The target was an X8 domain-containing protein from Asteraceae, possibly a single domain of it, and the binder was an antibody Fv.

Target: MESRSLSLCFFSFLIVCSIYVEGKEWCVAQTHVSEERLIQFMNDKCLYIDCRPITWGGSCYEPNTVQNHASYAIDLNFRVNGECDPSFATIAVTDPSFRSCVYP

Starting design: VH: EVQLVQSGAEVKKPGSSVKVSCKASGGTFKNYIYSWVRQAPGQGLEWMGGIIPLYDDTNYAQKFQGRVTITADESTSTAYMELSSLRSEDTAVYYCARAENIFSPGVLSWGQGTLVTVSS VL: NFMLTQPHSVSESPGKTVTISCTRSSGSIGYYDVYWYQQRPGSAPTTVIYRNNHRPSGVPDRFSGSIDSSSNSASLTISGLKTEDEADYYCQSVDDSTDSMVFGGGTKLTVL

Every structure and every effect on binding described here was computed, not measured. Residues are numbered sequentially along each chain.

In the starting model, heavy-chain Ile33, Trp47, Asn59 and Pro105 surrounded target Trp56, while heavy-chain Ile52 and Ile102 rested against target Thr55. Heavy-chain Phe103 covered target Met42, Cys46 and Ile54. Light-chain Tyr32 hydrogen-bonded to target Glu62, and light-chain Arg51 formed a salt bridge with target Glu35.

## Mutant 1

With heavy-chain I102R and light-chain R51F introduced, predicted binding was looser. Ile102, in CDR-H3, had sat against target Thr55, whereas arginine only grazed it and the nearby helix. Phenylalanine in CDR-L2 lost the salt bridge to target Glu35. Either loss could have mattered, and the starting design remained the incumbent.

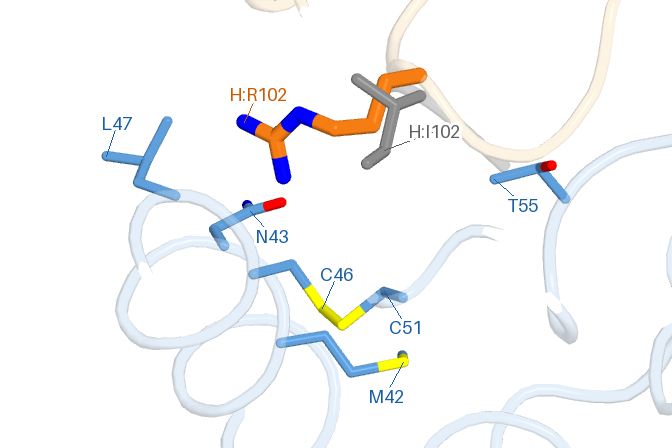
Heavy-chain I102R, with the old side chain gray, the new one orange and target residues, including Met42, Leu47 and Thr55, blue. The close-ups each come from a single predicted structure, whose polar contacts are dashed; the text counts only contacts that most of the models share.

## Mutant 2

Heavy-chain Y55F plus light-chain Y31W versus the incumbent: the predicted advantage went to the incumbent. Without its hydroxyl, CDR-H2 residue 55 lost a hydrogen bond to the target Cys51 backbone, though it still touched Cys51 and Arg52 and made a backbone hydrogen bond to the latter. Both rings at CDR-L1 position 31 merely brushed target Asn64. Neither change could be singled out.

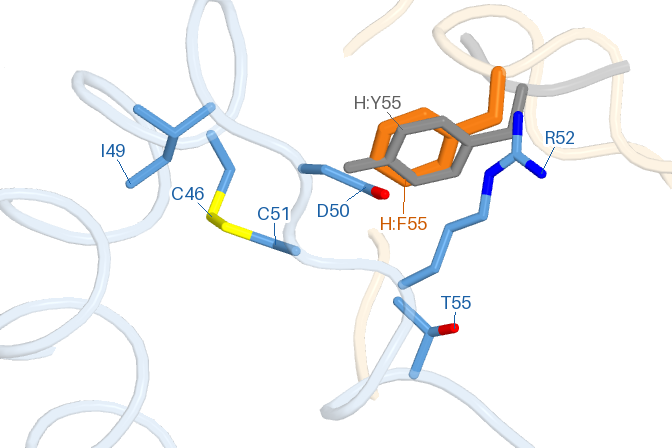
Heavy-chain Y55F beside target Cys51 and Arg52.

## Mutant 3

The prediction was that light-chain D33Q strengthened binding, and it became the incumbent. This CDR-L1 aspartate had skimmed target Asn64, and glutamine skimmed Val66 too. Elsewhere, target Trp56 gained a hydrogen bond with heavy-chain Asp57 and contact with light-chain Asp99, while losing heavy-chain Trp47 and Pro105. Removing a negative charge may have helped, but the faint local contacts did not explain the gain.

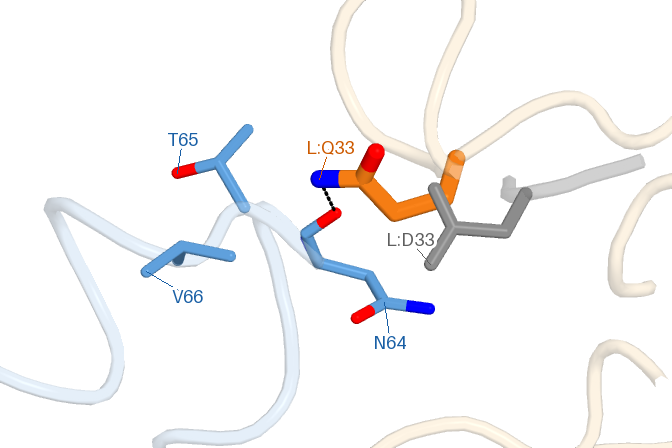
Light-chain D33Q near target Asn64, Thr65 and Val66.

## Mutant 4

Introducing heavy-chain I51Y and I52E gave far looser modelled binding, and both were dropped. In CDR-H2, Ile52 had lain against target Thr55 and Trp56, while Ile51 hardly reached Trp56. Neither replacement held a steady contact, and the hydrogen bonds from heavy-chain Asp57 and light-chain Asp99 to this loop disappeared. A carboxylate probably suited the largely nonpolar spot poorly, although the tyrosine may also have disturbed CDR-H2.

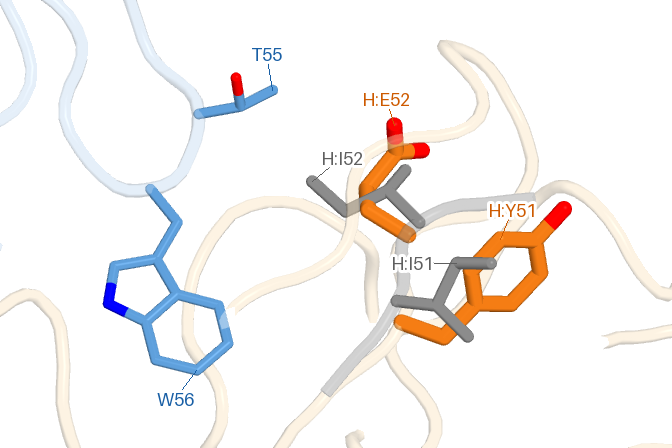
Heavy-chain I51Y and I52E with target Thr55 and Trp56.

## Mutant 5

Light-chain D96Y against the incumbent was a predicted tie, so Asp96 stayed. The CDR-L3 aspartate had sat near the like charge of target Glu62, whereas tyrosine lay against Tyr61 and Glu62. The apparently better chemistry brought no clear benefit.

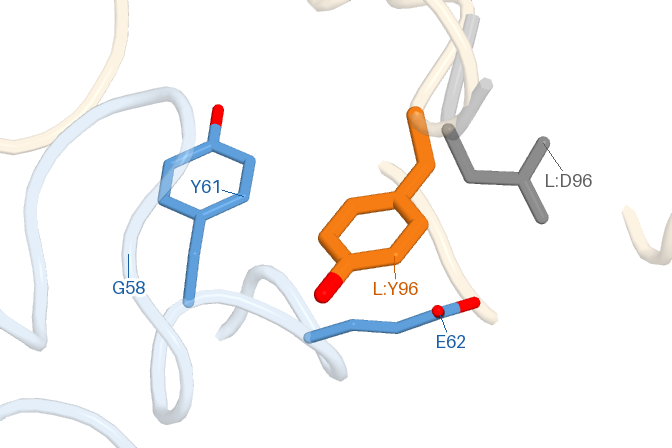
Light-chain D96Y beside target Tyr61 and Glu62.

## Mutant 6

Heavy-chain D57V with light-chain Y31R was predicted to leave binding unchanged, and neither was kept. Valine gave up the CDR-H2 hydrogen bond to target Trp56. Arginine traded the tyrosine's contacts with target Glu62 and Pro63 for a place near the like charge of target Arg99. New packing may have compensated, as heavy-chain Trp47 met target Trp56 and heavy-chain Tyr55 met target Thr55.

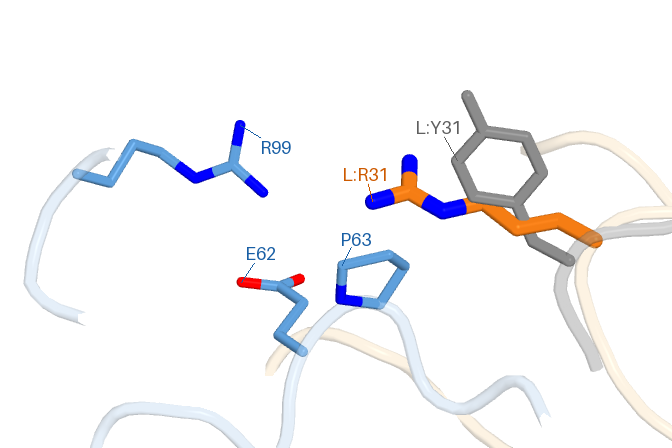
Light-chain Y31R near target Glu62, Pro63 and Arg99, with the old binder laid onto the new pose.

## Mutant 7

When heavy-chain N31Q was introduced, computed binding became far tighter, and the change was carried forward. The CDR-H1 asparagine had only brushed target Leu47. Glutamine settled against it and hydrogen-bonded to the backbone of target Asn43. One extra methylene apparently let the amide reach the helix.

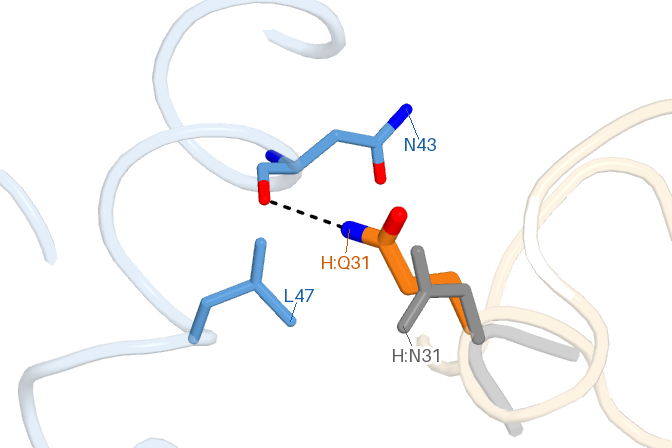
Heavy-chain N31Q with target Asn43 and Leu47.

## Mutant 8

Heavy-chain I52V plus Y55I versus the incumbent: a large predicted advantage to the incumbent. Ile52 had contacted target Thr55 and Trp56, and Tyr55 had engaged target Cys51 and Arg52. The mutant could not be placed reliably on the target, so its contacts were unknown. Shrinking both CDR-H2 side chains may have removed too much support.

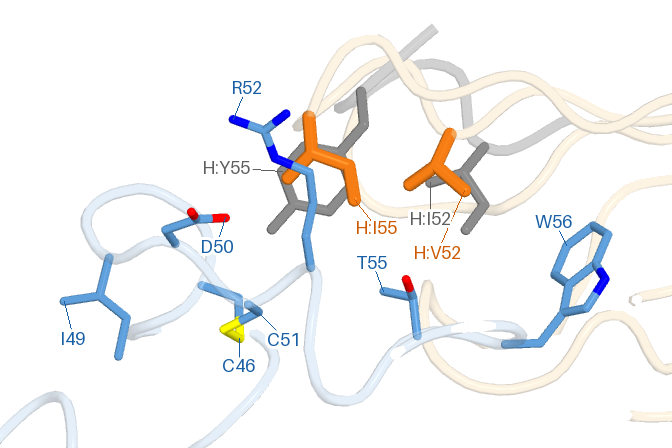
Heavy-chain I52V and Y55I with target Cys51, Arg52, Thr55 and Trp56.

## Mutant 9

The calculation suggested that light-chain Y31D and V94D strengthened binding, and the pair joined the incumbent. Asp31 preserved the tyrosine's contact with target Pro63 and its backbone-to-backbone hydrogen bond with Asn64. In CDR-L3, Val94 had scarcely reached target Asn64, whereas aspartate hydrogen-bonded to both Tyr61 and Asn64. Heavy-chain Ser104 and light-chain Gln33 also gained bonds to target Asn64, though light-chain Arg51 lost a salt bridge to target Glu36. The polar network was a plausible cause, but neither change was tested alone.

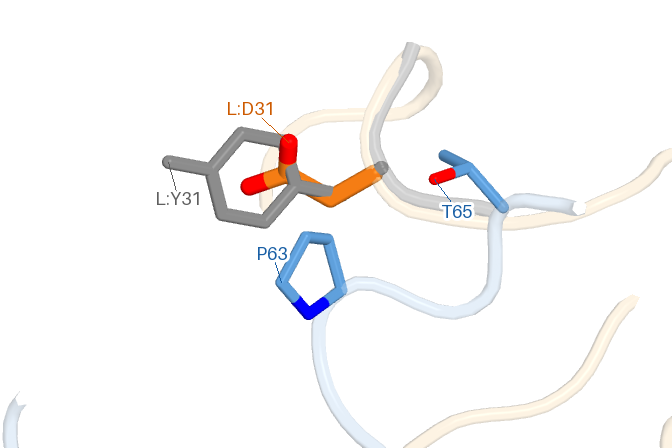
Light-chain Y31D beside target Pro63 and Thr65.

## Mutant 10

With light-chain G30N and D95S, predicted binding held steady, and the incumbent stood. Position 30 grazed target Thr65 before and after, while position 95 grazed target Tyr61 and, as serine, Glu62. Both seemed peripheral, and new contacts from light-chain Asp96 to target Gly57 and Tyr61 brought no evident gain.

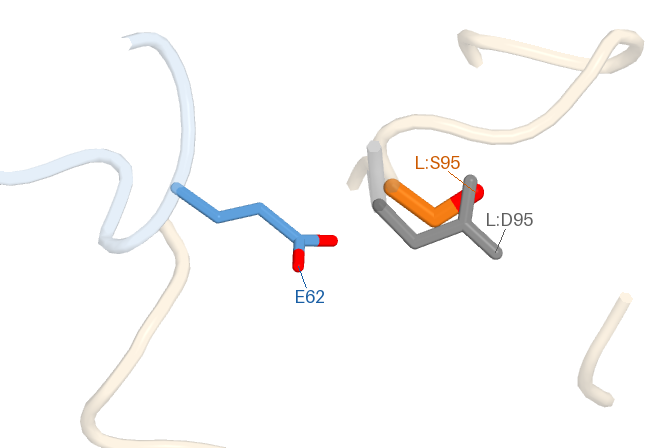
Light-chain D95S near target Glu62.

## Mutant 11

Heavy-chain K30R tied with the incumbent in modelled binding and was not kept. The CDR-H1 lysine had just reached target Leu47, and arginine made no lasting contact. Exchanging positive side chains at the rim appeared to matter little.

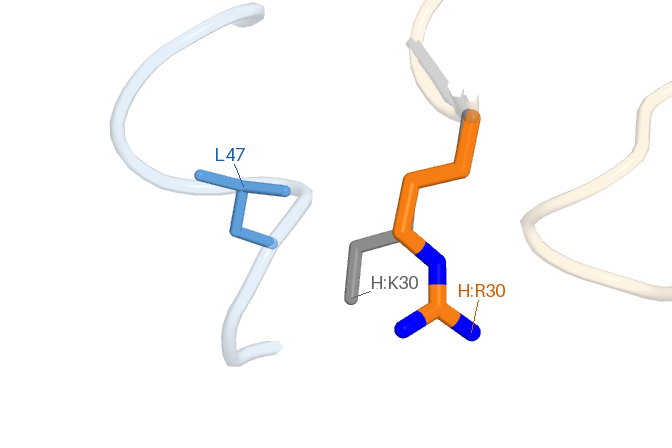
Heavy-chain K30R near target Leu47.

## Mutant 12

The prediction for heavy-chain Y55L was unchanged binding, so tyrosine stayed. Leucine lost the hydrogen bond to target Cys51 but lay against Arg52 and Thr55, with a backbone hydrogen bond to Arg52. An aromatic ring seemed dispensable here.

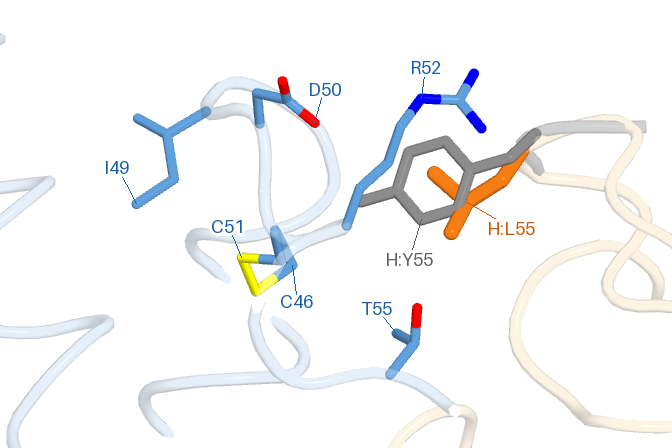
Heavy-chain Y55L among target Cys51, Arg52 and Thr55.

## Mutant 13

Introducing heavy-chain Y55F alone left computed binding steady and the incumbent in place. Phenylalanine kept the contact with target Arg52 without the bond to Cys51. This cast suspicion on light-chain Y31W in mutant 2, although the background had since changed.

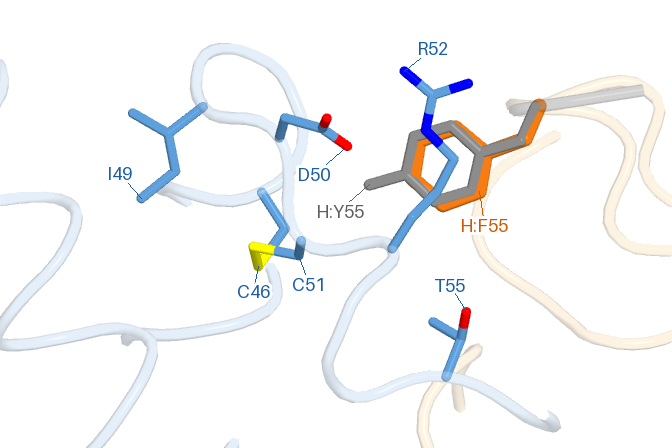
Heavy-chain Y55F with target Cys51, Arg52 and Thr55.

## Mutant 14

Light-chain D95G versus the incumbent: a predicted tie, and aspartate was retained. It had only skimmed target Tyr61, and glycine skimmed Tyr61 and Glu62. As with serine, the result suggested that this side chain contributed little.

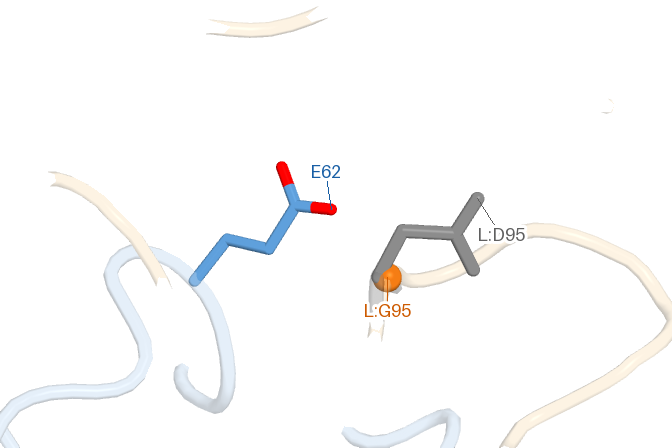
Light-chain D95G near target Glu62.

## Mutant 15

Heavy-chain Y55W was computed to leave binding about the same and was not adopted. The indole lost the hydrogen bond to target Cys51 but spread across Cys51, Arg52 and Thr55. Every tolerated residue here touched target Arg52, which may have mattered more than the hydroxyl.

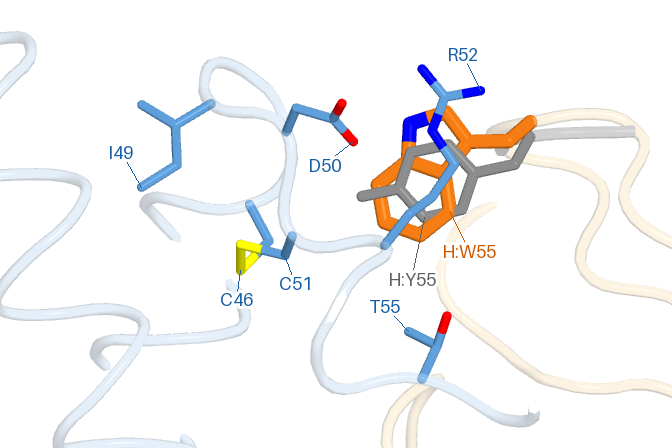
Heavy-chain Y55W beside target Cys51, Arg52 and Thr55.

## Mutant 16

With heavy-chain N59V, modelled binding was steady, and the incumbent stood. Both side chains at this CDR-H2 position rested on target Trp56. That tryptophan regained heavy-chain Trp47 and Pro105 but lost heavy-chain Ile52 and Asp57, perhaps an even exchange.

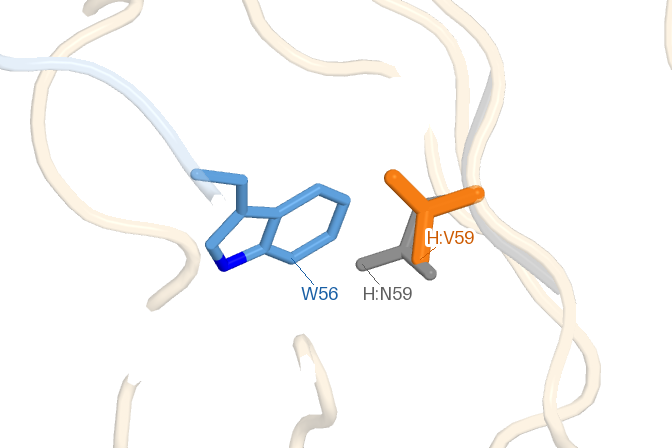
Heavy-chain N59V against target Trp56.

## The resulting design

The best design was mutant 9, carrying heavy-chain N31Q and light-chain Y31D, D33Q and V94D. Its predicted binding was far better than that of the start, and its interface was modelled with confidence.

Final design: VH: EVQLVQSGAEVKKPGSSVKVSCKASGGTFKQYIYSWVRQAPGQGLEWMGGIIPLYDDTNYAQKFQGRVTITADESTSTAYMELSSLRSEDTAVYYCARAENIFSPGVLSWGQGTLVTVSS VL: NFMLTQPHSVSESPGKTVTISCTRSSGSIGDYQVYWYQQRPGSAPTTVIYRNNHRPSGVPDRFSGSIDSSSNSASLTISGLKTEDEADYYCQSDDDSTDSMVFGGGTKLTVL

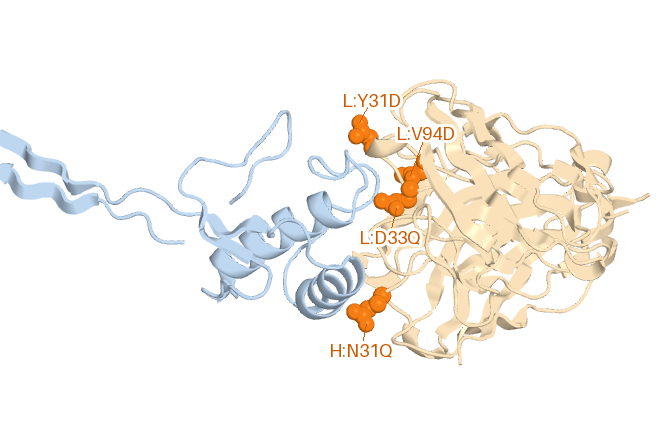
The whole final complex, with the target pale blue, the binder pale orange and side chains that differ from the start as orange spheres.

## What the predictions favored

Along the target helix, the predictions favored glutamine at heavy-chain 31, long enough to reach target Asn43 and Leu47. Around target Tyr61 to Asn64 they favored polar partners: glutamine at light-chain 33, and aspartates at light-chain 31 and 94, supported only as a pair. The best model also kept a hydrophobic centre, with heavy-chain Ile33, Ile52 and Ile102 around target Thr55 and Trp56, and heavy-chain Phe103 over target Met42, Cys46 and Ile54. Of these, Ile33 and Phe103 were never varied.

Heavy-chain 55 accepted tyrosine, phenylalanine, leucine or tryptophan against target Arg52. The changes tried at heavy-chain 30 and 59 and light-chain 95 and 96 made little difference.

The cautions all came from paired changes and so remained inferences. The predictions argued against charging or shortening heavy-chain Ile52, which was altered in both of the large losses. They also disfavored arginine at heavy-chain 102 combined with loss of the light-chain Arg51 salt bridge to target Glu35, and possibly tryptophan at light-chain 31.